Researcher: The target is a DUF3006 domain-containing protein from Bacillaceae: MGKKQAVLDRIEDGQWAVLLVGEEEKEVILPIQKVPPKSKEGDWFIVTFVEDTVSSVVLDEEKTTSMQSSIQSKLQQLKKKKQSRYKNEK

The starting antibody Fv, with heavy (HC) and light (LC) chains each numbered sequentially, is: VH: EVQLVESGGGLVQPGGSLRLSCAASGFTNDDHAMNWVRQAPGKGLEWVGQIIKFNDRLTTHYAESVKGRFTISRDDSKNSLYLQMNSLKTEDTAVYYCARDDDPDALGMEYWGQGTTVTVSS VL: DIVMTQTPLSLSVTPGQPASISCKSSQSLVLSMGITLLNWVLQKPGQSPQRLIYEASKRDSGVPDRFSGSGSGTDFTLKISRVEAEDVGVYYCMQYLKGVTFGQGTKLEIK

Backbone model:
């Protein structure tokens, strides 16, 4: 039994959820109904395995939020660098 | 309690049209798969098609034998599933069941209705 | 298309005796990470179908433990350890990996 982090990479045919699991980013394919309600591509999950079979998929709300914030922070850093060029004219 | 009730069956001539309904109640999950399955007299079960709802997106799939003639739709305000059947053939004669999932850990036609009978005959 | 083949198509069993039904699929029904997309459905005389087994081996709530499902990949079996009169009906396997396909059905009767 083991737990790994995963991200919902894509949904195929409105039917199949494709997760990238672990640091290896191994594709795991599940019926869409086995991911939590209201899940979106880019959401992160904790996936529990029993004997190499998926036992549960639970939203990792903290990781999902952290990854979203990281993207926004990087965008803000790029904006600040552009503004800094204007302000750093000595 | 969970219920699925089909209606709208009847006698229709070849080439005609008919619309079946399946009223659902007592389900807790908004994201689910709903299916139509038919059974010709004295025969086994045959899947007709499905509609899958996930995050307000609807996706339909159909058996080859009905593609282009049958359309599955749903009305969430009435908790209802529909099967529009056009260009009916005598081989479409069957009892039509709706079947639905609710428990995401136990997928695949978890609940079934009582069926409604369609007879396509001259 | 995935073809589902059941054997036997008809089975007559003395009450209290075991029964075994085979289902073979033309393709593996195992998704990545071992999820098996095979269910067993029973239609009792005059009734609507009802699910018995999901994911090849998991019993639905209220299904007696004399029913067991097994198998992997393409070969699946439903066993009834001691048949009772209430078990009569037609048993179907079904796959839900590519559309849905039912087997032909196995009619179980009491001798």
């Amino acid at each position: 039994m083991g737990k790994k982090q995963a991200v919902l990479d894509r949904i195929e045919d409105g039917q199949w959820a494709v997760l990238l699991v672990g640091e290896e980013e191994k594709e795991v394919i599940l019926p869409i109904q086995k991911v939590p309600p209201k899940s979106k591509e880019g959401d992160w999950f904790i996936v529990t395995f029993v004997e190499d079979t998926v036992s549960s998929v639970v939203l990792d709300e903290e990781k999902t939020t952290s990854m979203q914030s990281s993207i926004q922070s990087k965008l803000q850093q790029l904006k600040k660098k552009k503004q800094s060029r204007y302000k750093n004219e000595k | 309690e969970v219920q699925l009730v089909e209606s709208g069956g009847g006698l229709v001539q070849p080439g005609g049209s008919l619309r079946l309904s399946c009223a659902a109640s007592g389900f807790t999950n908004d994201d689910h798969a709903m299916n139509w399955v038919r059974q010709a007299p004295g025969k086994g079960l045959e899947w007709v098609g499905q509609i899958i709802k996930f995050n307000d997106r609807l996706t339909t799939h159909y058996a080859e034998s009905v593609k282009g003639r049958f359309t599955i739709s749903r009305d969430d305000s009435k908790n209802s599933l529909y099967l529009q059947m056009n260009s009916l053939k005598t081989e479409d004669t069957a009892v039509y069941y709706c079947a639905r999932d609710d428990d995401p850990d136990a997928l695949g036609m978890e609940y079934w209705g009582q069926g409604t009978t369609v007879t396509v005959s001259s | 298309d995935i073809v589902m083949t059941q054997t036997p198509l008809s089975l007559s069993v003395t009450p209290g005796q075991p029964a075994s039904i085979s289902c073979k699929s033309s393709q593996s029904l195992v998704l990545s990470m071992g999820i098996t997309l095979l269910n067993w459905v029973l239609q009792k005389p005059g009734q609507s179908p009802q699910r018995l087994i999901y994911e090849a081996s998991k019993r639905d709530s209220g299904v007696p433990d004399r029913f067991s499902g097994s198998g992997s990949g393409t070969d699946f079996t439903l066993k009834i350890s001691r048949v009772e009169a209430e078990d009569v009906g037609v048993y179907y396997c079904m796959q839900y990996l590519k559309g849905v396909t039912f087997g032909q059905g196995t009619k179980l009767e009491i001798k």

Modeller: All structures and outcomes here are predicted rather than measured, and real binding may differ.

Researcher: The first variant combines HC Phe54Met, HC Asp105Arg and LC Leu31Ile. Phe54 rests against target Ile11, Ile32 and Ser39, Asp105 grazes target Lys34, and Leu31 meets target Trp16, Ile29, Leu30 and Pro31. If built, would it beat the starting design?

Modeller: Probably not; it is predicted to fall short, so the start remains the working design. Its placement on the target is uncertain. Reshaping two hydrophobic contacts may hurt, but no single substitution can be blamed.

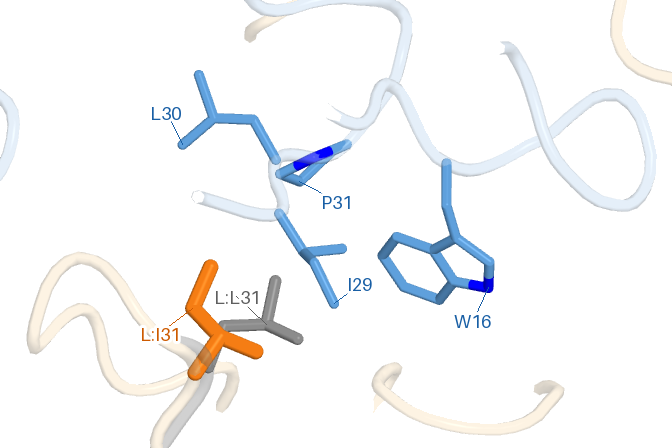
LC Leu31Ile is overlaid on the earlier pose, with the old side chain gray, the new one orange, and target Trp16, Ile29, Leu30 and Pro31 blue. Dashes in these pictures mark polar contacts in a single prediction; some don't hold up in repeat predictions, and the text doesn't count them.

Researcher: How does LC Ser32Phe change affinity? The serine hydrogen-bonds to the backbone of target Glu27 and touches Val28 and Ile29.

Modeller: Predicted affinity is about unchanged, so serine stays. Phenylalanine lies against target Glu27 and Val28. The HC Pro104 backbone gains a hydrogen bond to target Lys34, while LC Met33 loses target Val54. The gains and losses may cancel.

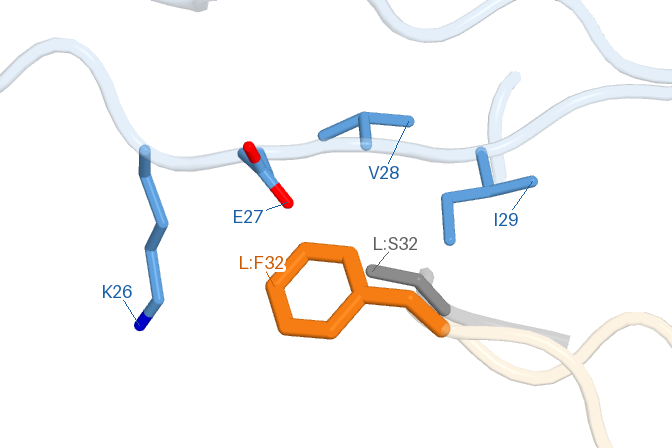
LC Ser32Phe appears with target Lys26, Glu27, Val28 and Ile29.

Researcher: What does LC Tyr96Asp do to affinity? The tyrosine only brushes target Gln15 and Trp16.

Modeller: It lowers predicted affinity and is dropped. No reliable pose emerges, and such faint contacts don't explain the loss. The ring may support neighbouring binder loops in a way a small, charged group cannot.

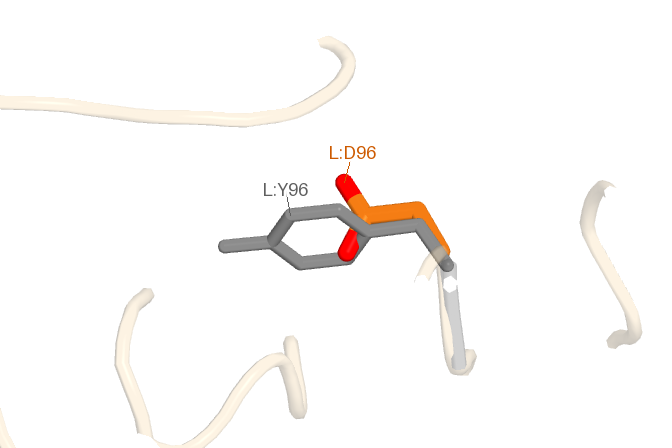
LC Tyr96Asp is overlaid on the earlier pose, with no target residue close enough to draw.

Researcher: Tell me plainly whether HC Pro104Asp helps or harms binding. The proline skims target Gln33 and Lys34.

Modeller: It harms predicted binding badly, so proline stays. The complex is too uncertain to read, but proline restricts backbone motion and may hold the third HC loop in a useful shape.

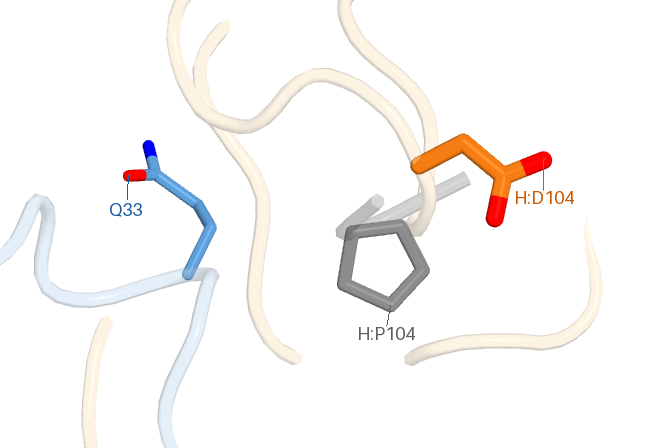
HC Pro104Asp is superimposed on the earlier pose beside target Gln33.

Researcher: Take HC Asn55Tyr, LC Leu31Tyr and LC Met33Arg. Asn55 hydrogen-bonds to the target backbone at Lys38 and Ser39, Leu31 covers the patch around target Trp16, and Met33 meets target Val28, Phe49, Asp52 and Val54. Would this variant beat the working design?

Modeller: Probably not; weaker binding is expected, and none is kept. There is no dependable pose. Losing asparagine's bonds, crowding the leucine site or putting charge into a largely hydrophobic patch could each contribute.

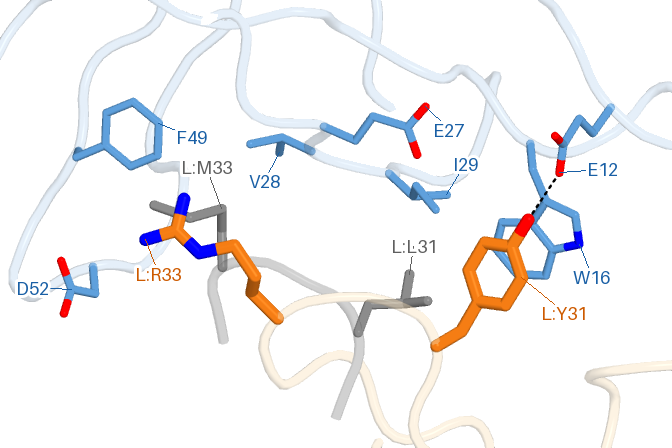
LC Met33Arg and Leu31Tyr appear with target residues including Trp16, Val28, Ile29, Phe49 and Asp52.

Researcher: How do HC Phe54Leu, LC Leu31Trp and LC Glu55Trp change affinity? Phe54 and Leu31 occupy the patches around target Ile11 and Trp16 respectively, and Glu55 forms a salt bridge with target Lys34.

Modeller: They are predicted to lower it and are set aside. The binding geometry is unresolved. Tryptophan cannot supply the salt bridge, though either resized hydrophobic residue might also fit poorly.

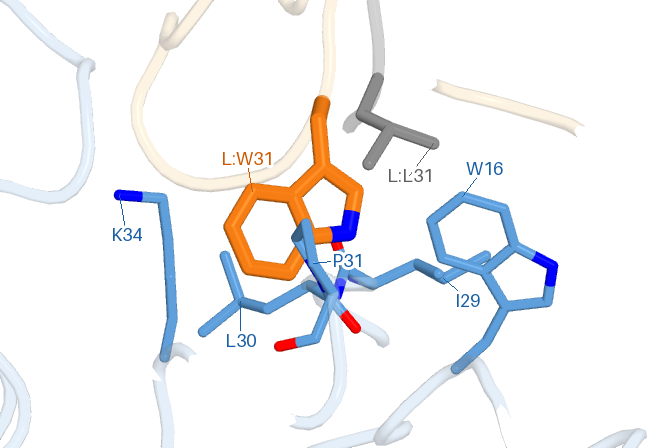
LC Leu31Trp is overlaid on the earlier pose near target Trp16, Ile29, Leu30, Pro31 and Lys34.

Researcher: What do HC Asn55Asp, LC Gly34Arg and LC Glu55Asp do to affinity? Asn55 bonds to the target backbone, Gly34 lightly touches target Asp52 and Thr53, and Glu55 pairs with target Lys34.

Modeller: Computed affinity falls, so the working design stands. Without a trustworthy pose, the causes are guesses. Aspartate lacks asparagine's side-chain hydrogen-bond donor, and it keeps glutamate's charge but has a shorter reach. Arginine may also crowd the glycine site.

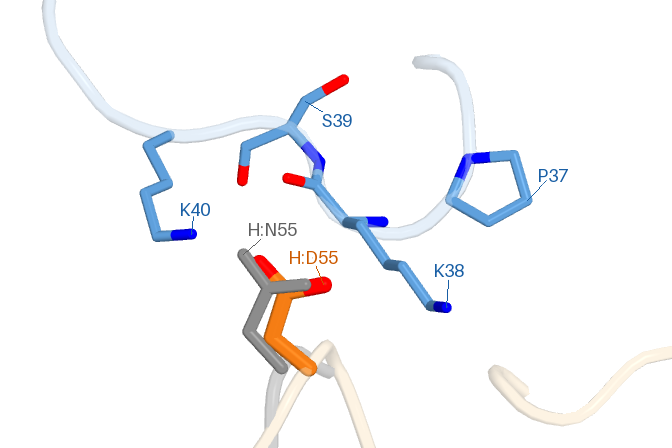
HC Asn55Asp is superimposed on the earlier pose beside target Pro37, Lys38, Ser39 and Lys40.

Researcher: Does HC Phe54Trp help or harm binding? This is the ring against target Ile11, Ile32 and Ser39.

Modeller: It helps predicted binding and enters the working design. Tryptophan keeps those contacts, reaches target Val35 and hydrogen-bonds to the backbone of Ile32. The HC Pro104 backbone also bonds to target Lys34. The larger ring probably covers this hydrophobic patch more fully, while offering an NH donor that phenylalanine lacks.

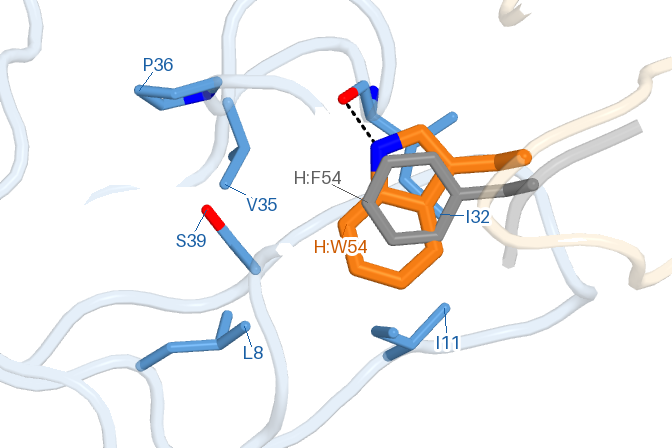
HC Phe54Trp appears with target Leu8, Ile11, Ile32, Val35, Pro36 and Ser39.

Researcher: HC His32Asn replaces a histidine that just reaches target Gln33. If built, would it beat the working design?

Modeller: Probably not; it is predicted to fall far short, and histidine stays. No convincing complex emerges. That marginal contact doesn't account for the loss, so histidine may have a structural role within the binder.

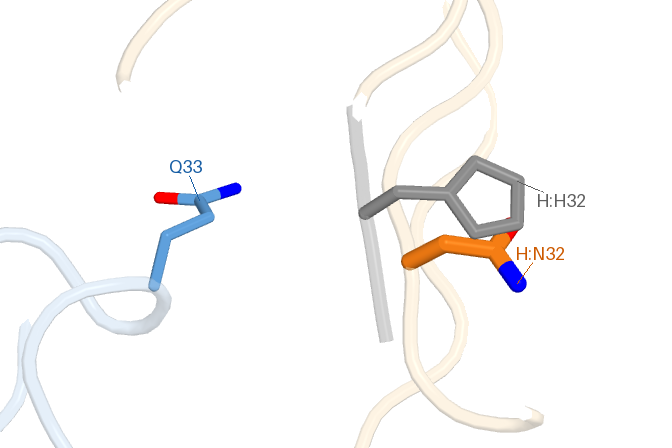
HC His32Asn is shown beside target Gln33.

Researcher: How do HC Trp54Leu, HC Leu107Asn and LC Ser32His change affinity? Trp54 covers the patch around target Ile11, Leu107 touches target Pro31 and Gln33, and Ser32 now bonds to the backbone of target Ile29.

Modeller: They lower predicted affinity sharply and are discarded. The new contacts can't be assigned reliably. Removing the large ring is a plausible cause, as is making position 107 polar, but their effects aren't separated.

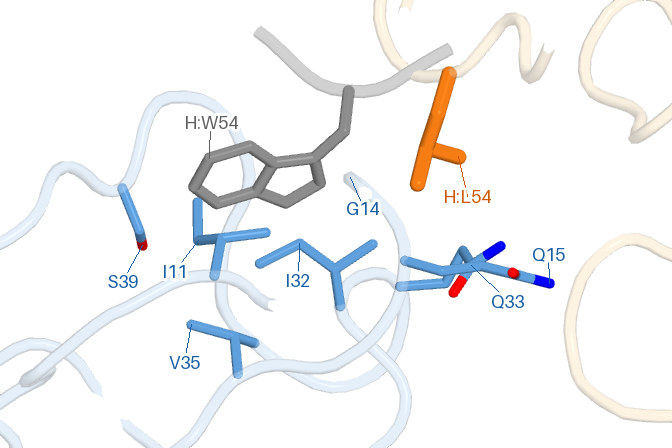
HC Trp54Leu appears with target residues including Ile11, Ile32, Val35 and Ser39.

Researcher: What does HC Trp54Met alone do to affinity? The tryptophan touches target Ile11, Ile32, Val35 and Ser39 and bonds to Ile32's backbone.

Modeller: Modelled affinity drops steeply, so tryptophan stays. The pose is uncertain, but hydrophobicity alone seems insufficient here. A flexible, slender side chain probably cannot replace a broad, rigid ring.

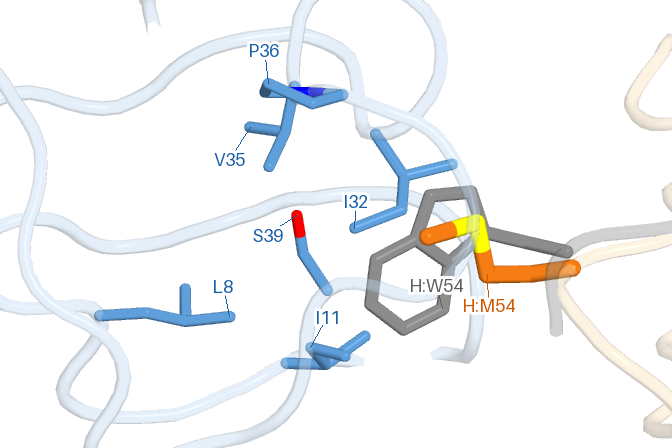
HC Trp54Met is shown among target Leu8, Ile11, Ile32, Val35, Pro36 and Ser39.

Researcher: Tell me whether HC Ile52Leu, HC Leu107Phe and LC Leu97Phe help or harm. Ile52 contacts target Gln15, Leu107 meets target Pro31 and Gln33, and Leu97 leans on target Trp16.

Modeller: Together they greatly harm predicted binding, and none is carried forward. The binder finds no clear placement. These sites may not tolerate extra bulk or altered branching, though which one matters is unknown.

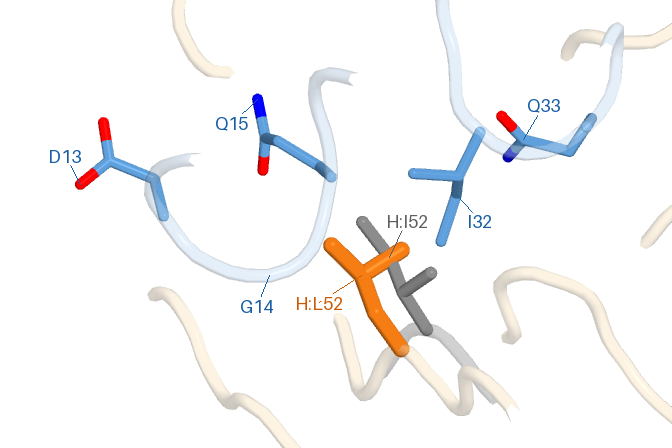
HC Ile52Leu appears with target Asp13, Gly14, Gln15, Ile32 and Gln33.

Researcher: Consider HC Thr59Tyr, HC Leu107Ile and LC Ser32Ile. Thr59 touches target Gly14, Leu107 sits on target Pro31 and Gln33, and Ser32 bonds to target Ile29. Would this variant beat the working design?

Modeller: Probably not; it is expected to bind less well and isn't kept. The new residues retain those partners, with LC Ile32 bonding through its backbone, and HC Ile107 adds target Lys34. Elsewhere, HC Trp54 loses target Val35, and HC Asn55 and Pro104 lose hydrogen bonds to target Lys38 and Lys34 respectively. Accommodating the substitutions may disturb the wider fit.

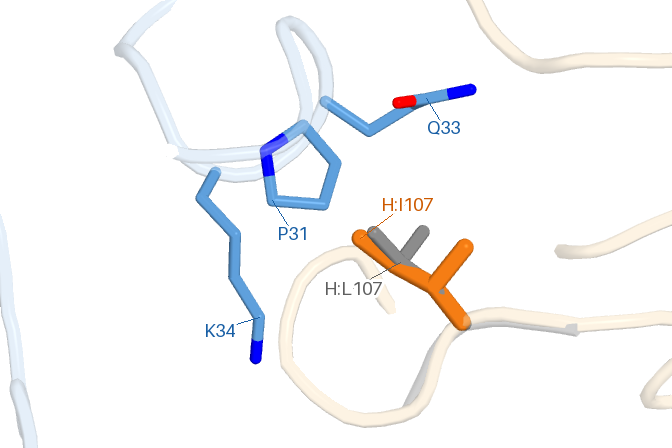
HC Leu107Ile is shown with target Pro31, Gln33 and Lys34.

Researcher: How does HC Ala33Ser change affinity? The alanine grazes target Gln33.

Modeller: Predicted affinity hardly moves, and alanine stays. Serine makes the same glancing contact, so its hydroxyl apparently finds no useful partner.

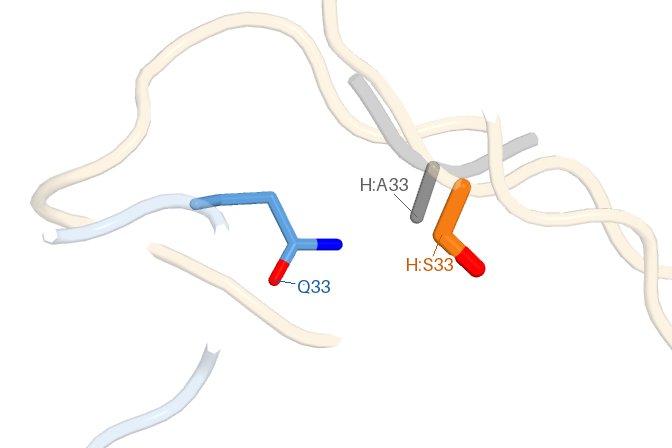
HC Ala33Ser appears beside target Gln33.

Researcher: What do HC Leu107Val, LC Met33Ser and LC Ile35Leu do to affinity? Leu107 touches target Pro31 and Gln33, and Ile35 touches target Lys34. Met33 meets target Val28, Phe49 and Val54, sharing a backbone-to-backbone hydrogen bond with Val54.

Modeller: They raise predicted affinity greatly, and all join the working design. HC Val107 keeps leucine's partners, and LC Leu35 adds target Leu30. LC Ser33 retains the backbone bond, touches target Leu30 and Val54, and hydrogen-bonds to the backbone of target Ile29.

Hydrogen bonds also form from the HC Asp105 backbone to target Lys34 and from LC Ser32 to the backbone of target Glu27, while those from HC Trp54 and Pro104 disappear. Smaller side chains may let the loops settle better, but the credit belongs to the combination.

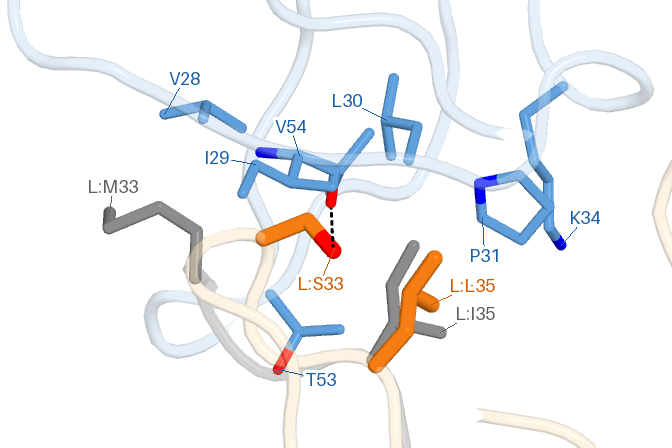
LC Met33Ser and Ile35Leu appear with target residues including Ile29, Leu30, Lys34 and Val54.

Researcher: Does the reversal LC Leu35Ile help or harm? The leucine lies against target Leu30 and Lys34.

Modeller: Neither, really, in the prediction, so leucine stays. Isoleucine loses target Leu30, while LC Ser33 gains a backbone-to-backbone bond with target Ile29. This suggests the preceding gain comes mainly from HC Leu107Val, LC Met33Ser or both.

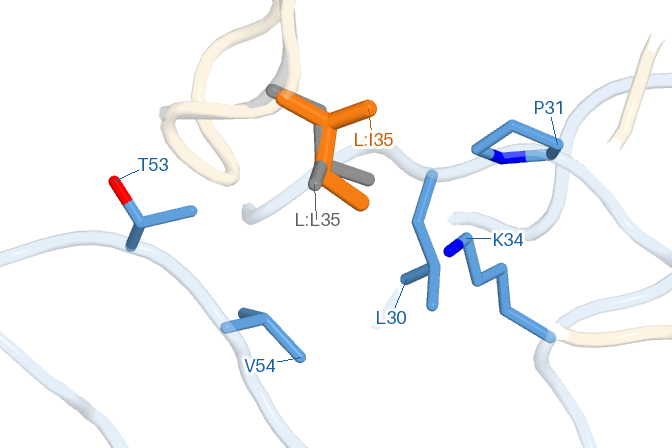
LC Leu35Ile is shown with target Leu30, Pro31, Lys34, Thr53 and Val54.

Researcher: Would HC Ala33Ser beat the working design in this new background? The alanine still only brushes target Gln33.

Modeller: Probably not; predicted binding is about even, and alanine is retained. Serine again scarcely reaches that glutamine, so it seems to add little.

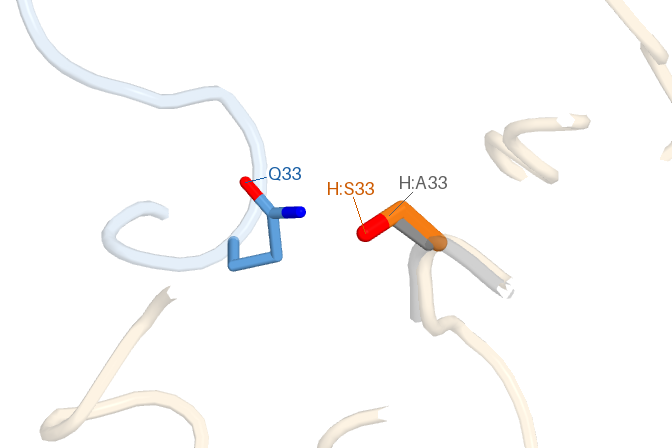
HC Ala33Ser is drawn next to target Gln33.

Researcher: Which design is best overall?

Modeller: The one carrying HC Phe54Trp, HC Leu107Val, LC Met33Ser and LC Ile35Leu, which has a confidently modelled interface and is predicted to bind far better than the start: VH: EVQLVESGGGLVQPGGSLRLSCAASGFTNDDHAMNWVRQAPGKGLEWVGQIIKWNDRLTTHYAESVKGRFTISRDDSKNSLYLQMNSLKTEDTAVYYCARDDDPDAVGMEYWGQGTTVTVSS VL: DIVMTQTPLSLSVTPGQPASISCKSSQSLVLSSGLTLLNWVLQKPGQSPQRLIYEASKRDSGVPDRFSGSGSGTDFTLKISRVEAEDVGVYYCMQYLKGVTFGQGTKLEIK

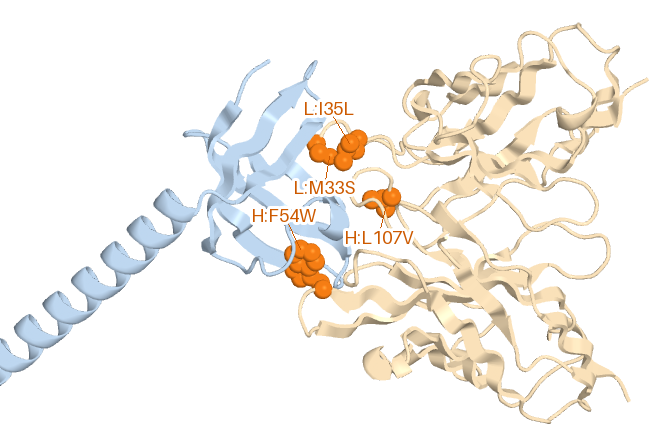
The whole final complex shows the target in pale blue, the binder in pale orange and the side chains that differ from the start as orange spheres.

Researcher: What does this target want from a binder?

Modeller: The predictions favor a broad aromatic at HC 54, tryptophan above the others tried, against target Ile11, Ile32 and Val35. They also favor a compact valine at HC 107, on target Pro31 and Gln33, together with serine at LC 33, which bonds to the target's strand backbone. LC 35 accepts leucine or isoleucine.

The favored interface keeps LC Leu31, Leu37 and Leu97 around target Trp16, and hydrogen bonds to the target backbone from HC Asn55, HC His61 and LC Ser32. Salt bridges join LC Glu55 to target Lys34 and HC Arg57 to target Glu41.

The predictions argue against losing the ring at HC 54 and, less certainly because those substitutions come in groups, against bulky aromatics at LC 31 or HC 107. They also favor keeping HC His32, HC Pro104 and LC Tyr96, which hardly touch the target yet appear costly to replace.